# Designing a nanobody against the Cactin C-terminal domain

The target is a eukaryotic splicing factor Cactin C-terminal domain-containing protein.

Target sequence: MLRQHYGWEEKYRPRKPRFFNRVRTCYFWNKYNQTHYDHDNPPPKIVQGYKFNIFYPDLIDKTKTPTWTLEPSDTPDTIIVRFHAGPPYEDVAFKVLNREWHLERFRGFRNVFDRGIMQLYFSFKKYCYRR

Starting nanobody, numbered sequentially like the target: EVQLVESGGGLVQAGGSLGLSCSASGLTVSTSNSGWYRQAPGKQREFVARISSDGNLKYADTVKGRFTISRDNAKNTVYLQMNSLKPEDTAVYYCSSVSSRIKAYWGQGTLVTVSS

The predicted pose of the binder on its target:
């Protein structure tokens, strides 16, 4: 992986943040599965989203909120999420499925920086039916 | 409804130049992160160049100084100017953009062949 150069790296030693990430899953209730499975015998689970928790306890400017950006991946079915916090932290990036996100809080969307933890939680559109 | 269409590919001699275009519809390139990727036969698709919505540029080390990415917001088009081409640059070149719908879109690709 290519090392990024940061405008501040002469002043602060760059380092990677710690993180604790989870995959969201749901039961795959398509039309076929709705006729072959039920609540007592559910279909297999599929990936339905992600929870990112990135730890920035030593951020030099504590008044600035880390951000994230999206960029194309090397495959059409994935996309890159890149987190940007600033000194002393290097960017970190993760490959996720290339699907549209639900952005509503009641769908579990969370985009919060609190007490040194950047949280980005989201679920994908179009793969889980209700139930 | 999002469509990316690459054009400008072709056969060119080593040391030559070629300009690629990526015309977008259904998304706005000025507010998207856009890039060029390439894939040679039997190889994985690799990053070539990226232009972020804020105008920041990034290049793969193998093309720095030879390739230039740009965009024309009025024409909703992303460009890749390729100079000092080498046989190793032979590949299908793909345009990609990340739209406001939090999804990456890809064009069909345009073939660039660099002969020695």
């Amino acid at each position: 992986m290519l090392r990024q150069h940061y405008g501040w790296e002469e002043k602060y030693r760059p380092r990677k943040p710690r993180f604790f990430n989870r995959v969201r899953t749901c039961y795959f209730w398509n039309k076929y599965n709705q006729t072959h499975y039920d609540h007592d015998n559910p279909p297999p689970k599929i990936v339905q989203g992600y929870k990112f928790n990135i730890f920035y306890p030593d951020l030099i400017d504590k008044t600035k909120t880390p951000t994230w950006t999206l960029e194309p991946s090397d495959t059409p079915d994935t996309i890159i999420v890149r987190f940007h916090a600033g000194p002393p932290y290097e960017d970190v990036a993760f490959k996720v499925l290339n699907r549209e996100w639900h952005l509503e809080r009641f769908r579990g969307f969370r985009n919060v920086f609190d007490r040194g933890i950047m949280q980005l939680y989201f679920s994908f559109k179009k793969y889980c039916y209700r139930r | 409804e999002v469509q990316l269409v690459e054009s400008g590919g072709g056969l060119v001699q080593a040391g030559g130049s070629l300009g690629l275009s990526c015309s977008a519809s259904g998304l706005t390139v000025s507010t998207s992160n856009s890039g060029w990727y390439r894939q040679a036969p039997g190889k994985q698709r690799e990053f070539v160049a990226r232009i972020s919505s804020d105008g920041n540029l990034k290049y793969a080390d193998t093309v720095k100084g030879r390739f230039t990415i740009s965009r024309d917001n009025a024409k909703n088009t992303v460009y890749l100017q390729m100079n000092s081409l080498k046989p190793e640059d032979t590949a299908v070149y793909y345009c990609s953009s990340v739209s406001s719908r939090i999804k990456a879109y890809w064009g069909q690709g345009t073939l660039v062949t660099v002969s020695s």

All structures here are computed rather than measured, and each change in binding reflects how a predictive model rates that variant's interface.

## CDR3 position 104

The binder's A104 rests against target I79 and makes a backbone hydrogen bond to target N98. True or false: A104Q would cost the binder some binding?

True, and the predicted loss is large. The model finds no reliable pose, perhaps because glutamine needs more room than this site offers.

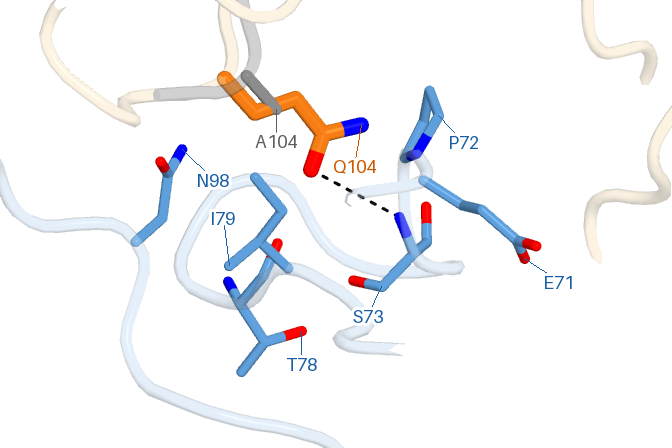
A104Q near target P72, I79 and N98, with the old side chain gray, the new one orange and target residues blue. Throughout, dashed lines are the polar contacts of just the one model drawn; the description keeps to bonds found in a majority of the models.

Is A104V, which puts a branched hydrophobic group in place of that same alanine, harmful or helpful?

Very harmful, by prediction, so the starting design remains the current lead. Again no dependable pose emerges, which suggests that size matters here more than polarity.

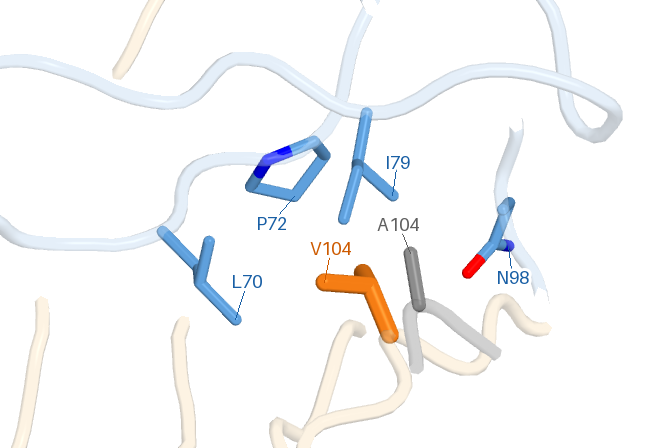
A104V beside target L70, P72, I79 and N98.

## CDR1 and CDR3 along the target's L70–P72 strand

In CDR1, the binder's N33 hydrogen-bonds to the backbone of target L70. How would you characterise the effect of N33L?

Favourable: predicted binding improves, and this becomes the current lead. Leucine gives up the hydrogen bond and lies against target E71, probably using the nonpolar stem of that glutamate. Elsewhere, binder K58 is no longer near the like-charged target R82, while binder R50 loses its packing against target E71 and binder R101 its salt bridge to target E100.

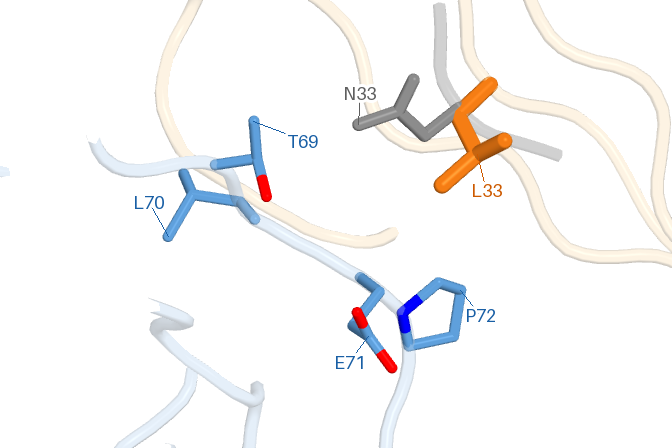
N33L alongside target T69, L70, E71 and P72.

The binder's V98, in CDR3, touches target L70, E71, P72 and I79. Is V98L worth synthesizing if the goal is tighter binding?

Likely yes: it is predicted to bind better, and it joins N33L in the current lead. Leucine touches the same residues and may fill the space among them more completely. Binder K103 gains a hydrogen bond to the backbone of target N98, while binder A104 loses contact with target I79.

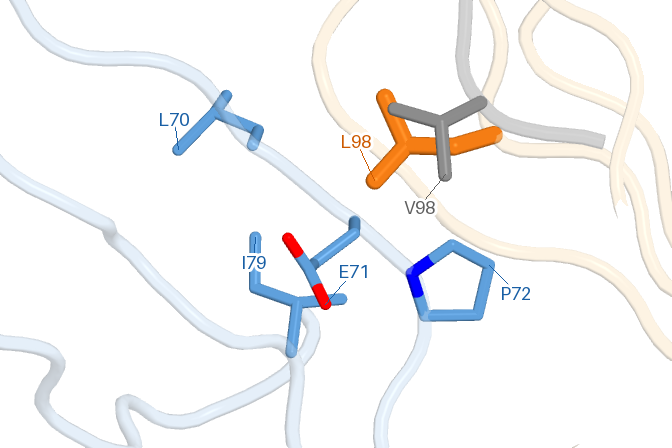
V98L among target L70, E71, P72 and I79.

## CDR3 around target P72 and I79

The binder's S96 sits against target P72. Is there any binding benefit from S96W?

None; the model makes it a serious liability. Tryptophan still touches the proline, but binder L33, R50 and L98 all lose contacts with target E71. The large ring probably pushes the surfaces out of register.

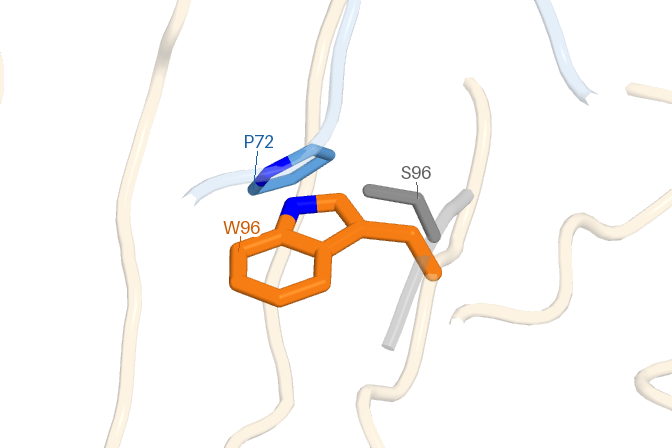
S96W next to target P72.

True or false: S96K, which exchanges that serine beside target P72 for a long, flexible side chain, would cost binding?

True, with a steep predicted drop and no trustworthy pose. Lysine and tryptophan differ chemically but are both much larger than serine, so crowding is the likely common cause.

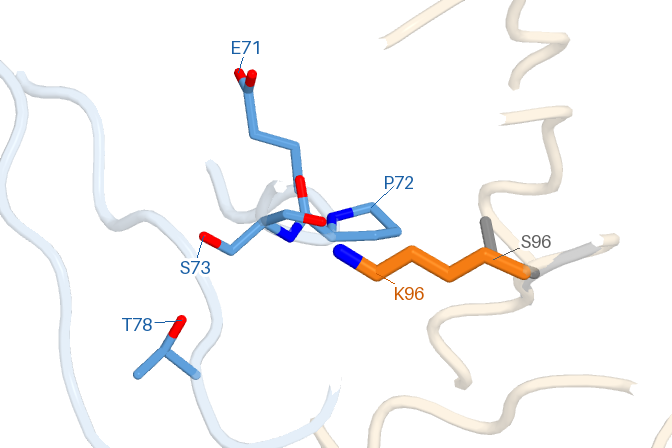
S96K laid onto the earlier design's pose, near target E71, P72, S73 and T78.

The binder's L98 contacts target L70, E71, P72 and I79. Is L98R harmful or helpful?

Severely harmful, the prediction says, and the complex cannot be placed with confidence. Arginine could in principle pair with target E71, but its charge probably suits the otherwise nonpolar patch poorly.

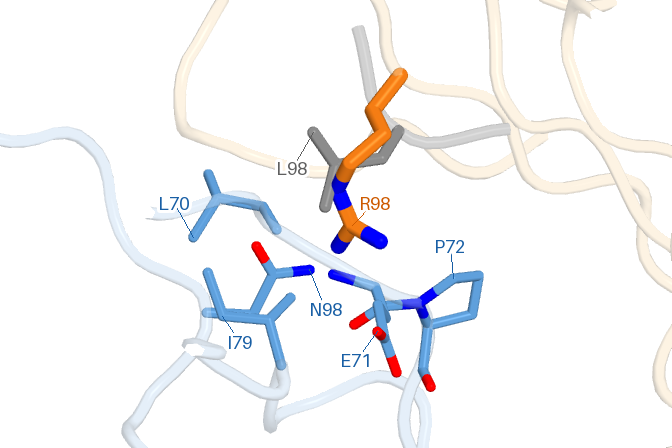
L98R with target L70, E71, P72, I79 and N98.

In the current lead, binder A104 makes just its backbone hydrogen bond to target N98. What is the effect of A104G?

Strongly unfavourable: modelled binding suffers. The hydrogen bond survives, but binder L98 loses touch with target E71 and P72. Alanine's methyl group may fill a small gap or restrain the loop in a way glycine cannot.

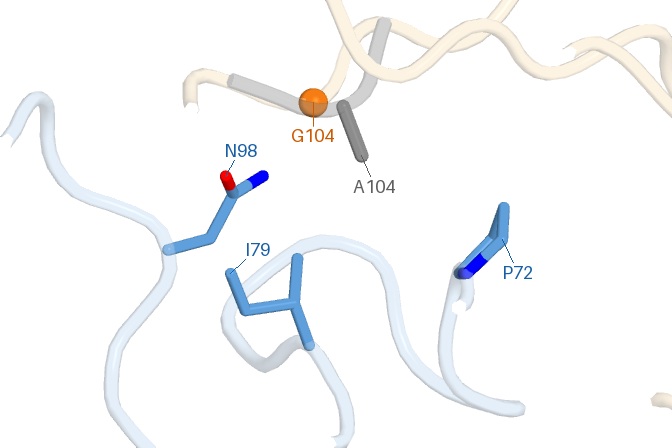
A104G near target P72, I79 and N98.

L98E puts an acid where the binder's leucine meets target L70, E71, P72 and I79. Is this variant worth making?

No, it is expected to bind far worse, and no clear pose is found. With both charges disfavoured, the loss of hydrophobic packing is the simplest explanation, possibly compounded here by repulsion from target E71.

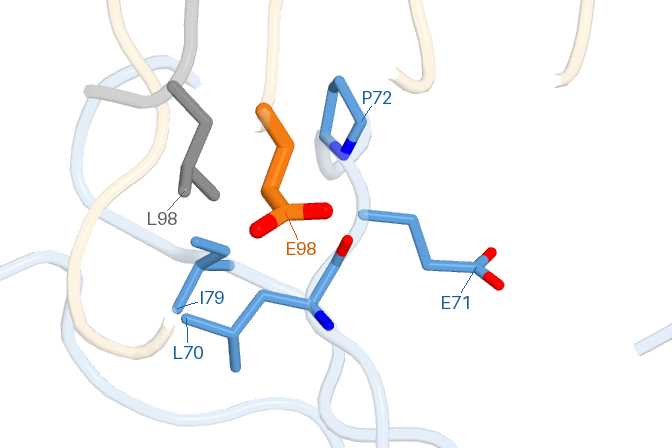
L98E facing target L70, E71, P72 and I79.

## The loops around target E71

The binder's L33 leans on target E71. Does L33T bring any benefit?

No benefit and no harm are predicted, so leucine stays. Threonine only grazes target L70 and P72, and binder K103 picks up packing against target N98. Leucine's particular contact therefore seems dispensable.

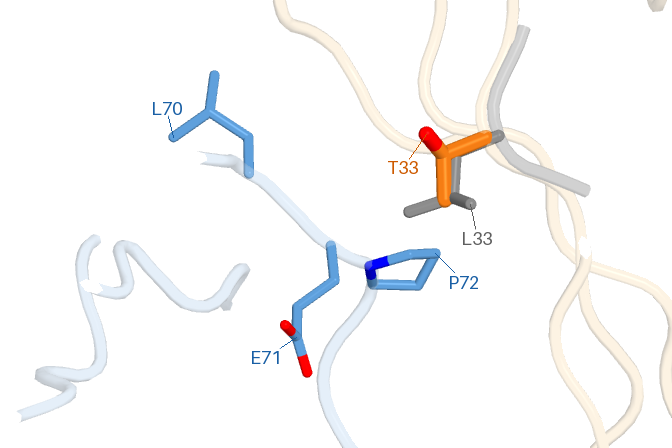
L33T beside target L70, E71 and P72.

In CDR2, the binder's R50 forms a salt bridge with target E71 and, in this round's comparison, also packs against it. True or false: R50K would cost some binding?

True, predicted binding falls. Lysine keeps the charge but holds no steady contact with the target, and binder L98 slips off target E71 and P72. That disturbance may matter more than the salt bridge itself.

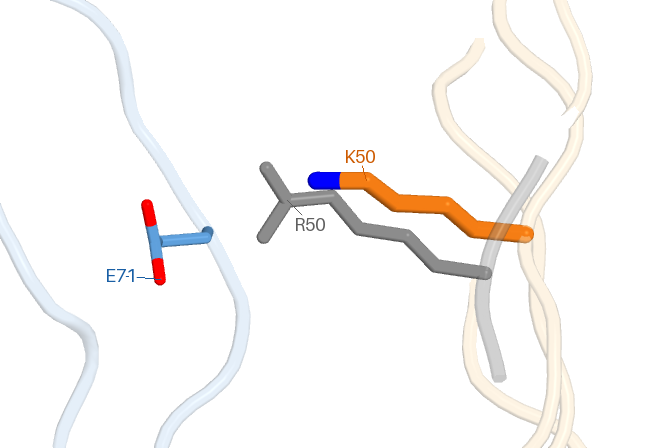
R50K and target E71.

Is R50N, which replaces that salt-bridging arginine with a short neutral amide, harmful or helpful?

Neither, according to the model, and the current lead keeps arginine. Asparagine makes no lasting target contact either, yet the other contacts persist. The salt bridge looks optional, though the contacts do not explain why only lysine unsettles the rest of the interface.

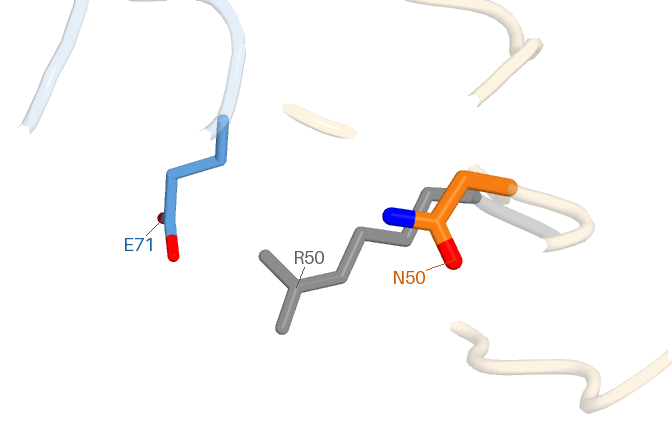
R50N and target E71.

L98N puts a polar side chain of similar size in place of the binder leucine that touches target L70, E71, P72 and I79. How does binding respond?

Very unfavourably, as computed. The asparagine hydrogen-bonds to the backbone of target L70 but loses leucine's packing. Binder Y37 and K103 also lose their hydrogen bonds to the target backbone, despite some new packing by binder K103 and A104. A polar bond appears to be a poor substitute for hydrophobic contact here.

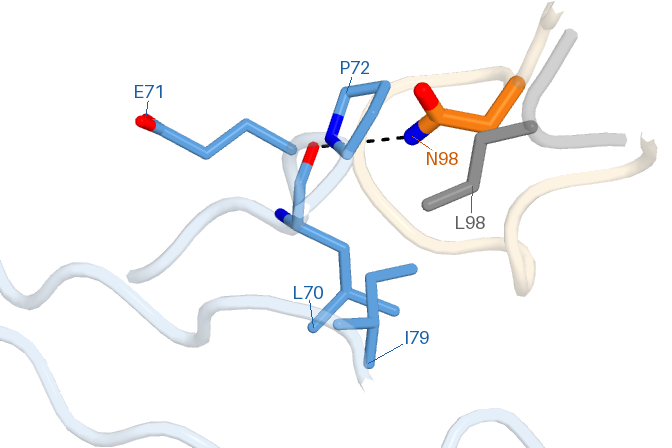
Binder L98N among target L70, E71, P72 and I79.

Would L33D, replacing the binder leucine that rests on target E71, be worth synthesizing?

No, it is predicted to bind worse. Aspartate finds no stable contact and is probably repelled by that glutamate. Binder R50 and L98 lose contacts with target E71, and binder Y37 loses its hydrogen bond to target P72, although binder A104 now touches that proline.

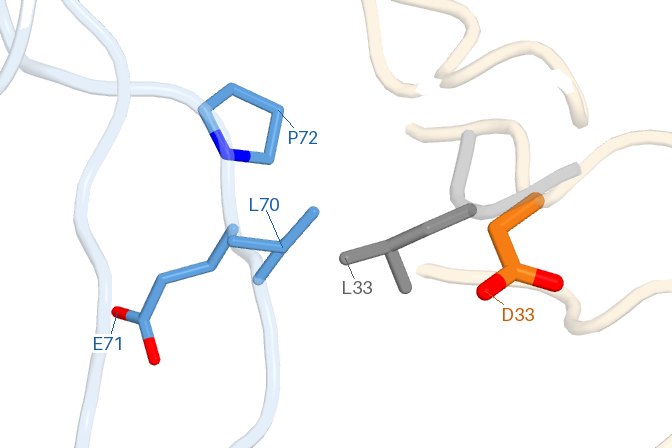
L33D near target L70, E71 and P72.

## CDR2 position 52 and CDR3 beside the target's N98–L103 loop

Is anything gained from A104L, at the binder alanine whose backbone bonds to target N98?

No, it is a major predicted liability. Leucine keeps the bond and reaches target I79, but binder L33 and R50 lose contacts with target E71, and binder S96 parts from target P72. The added bulk seems to buy a local contact at the expense of the wider fit.

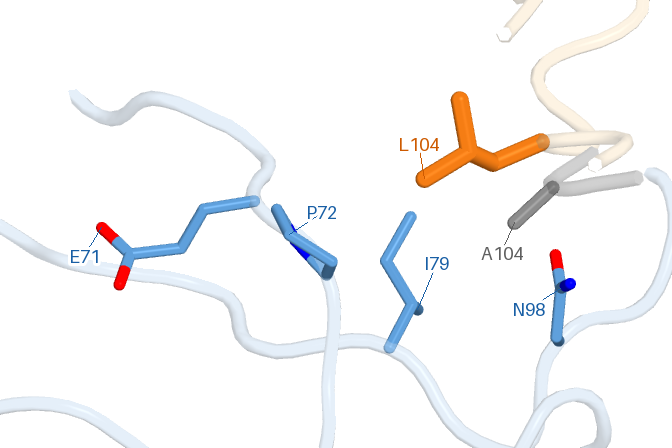
A104L with target E71, P72, I79 and N98.

The binder's S52, in CDR2, has no consistent contact with the target. True or false: S52D would cost binding?

False; predicted binding is retained, though the replacement is not carried forward. Aspartate makes no steady contact either, so its charge is probably too distant to matter.

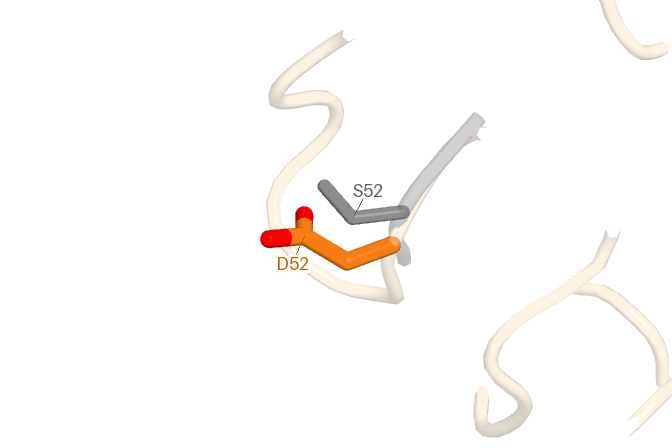
S52D, with no target residue close enough to be drawn.

The binder's I102, in CDR3, nestles against target L70 and W101. Is I102K harmful or helpful?

Helpful, the model suggests, and it enters the current lead. Lysine keeps both contacts and also reaches target L103, plausibly packing with its long hydrocarbon stem while its charged tip stays in water. Binder R101 gains a backbone-to-backbone hydrogen bond with target W101, and binder K103 settles against target N98 and R99, though binder L98 loses contact with target P72.

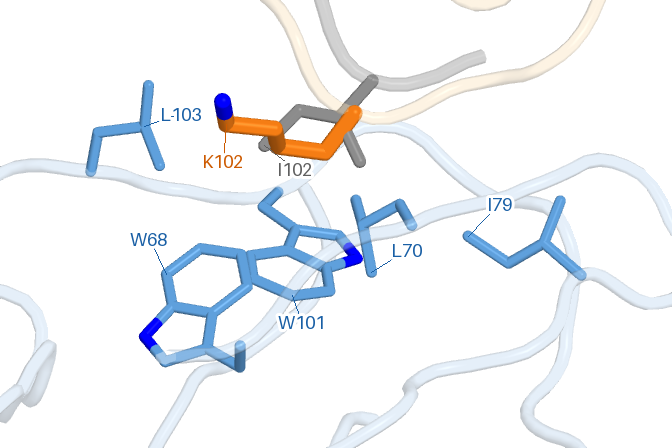
I102K among target W68, L70, I79, W101 and L103.

Binder A104 now touches target P72 as well as bonding to target N98. How would you characterise A104G in this setting?

Unfavourable: predicted binding drops sharply. Glycine keeps only the backbone bond, and binder Y37 loses its hydrogen bond to target P72. Binder R45 and L98 also part from target D74 and E71, respectively. As before, the methyl group seems to help seat the surrounding interface.

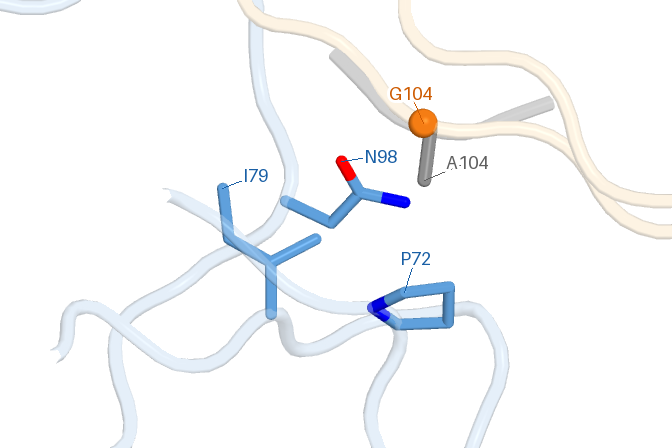
A104G in the I102K background, near target P72, I79 and N98.

## The whole interface

The best design carries N33L, V98L and I102K. It is predicted to bind far better than the starting nanobody, and its interface is modelled with confidence.

Final sequence: EVQLVESGGGLVQAGGSLGLSCSASGLTVSTSLSGWYRQAPGKQREFVARISSDGNLKYADTVKGRFTISRDNAKNTVYLQMNSLKPEDTAVYYCSSLSSRKKAYWGQGTLVTVSS

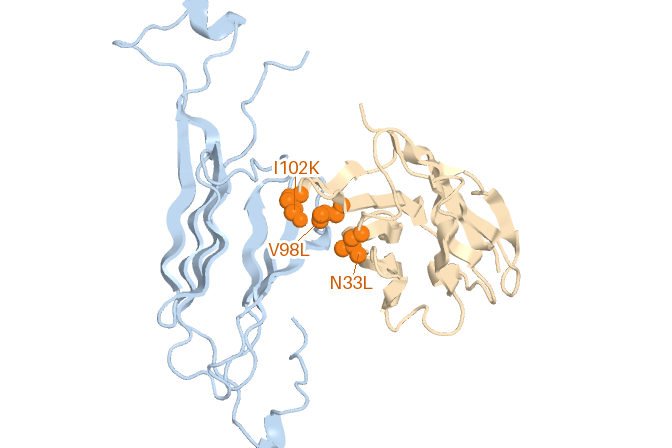
The final complex, with the target pale blue, the binder pale orange and side chains that differ from the start as orange spheres.

The predictions favour a binder that covers the target's L70–P72 strand and runs CDR3 along the target's N98–L103 loop. At the strand, they favour hydrophobic leucine at binder position 98 and an uncharged residue with some nonpolar surface, leucine or threonine, at 33. The binder's framework residues Y37, R45 and W106 together contact target P72, D74 and P76, but no round tests them.

Along the loop, lysine is preferred to isoleucine at binder position 102. Binder R101, K103 and Y105, also untested, gather around target E100, providing a salt bridge, packing and a hydrogen bond.

Small residues matter too: the predictions favour keeping serine at binder position 96 and alanine at 104. They argue against added bulk at either site, glycine at 104, charged or polar side chains at 98, and aspartate at 33. CDR2 makes no steady contact in the final model and tolerates asparagine at 50 or aspartate at 52, although lysine at 50 is disfavoured.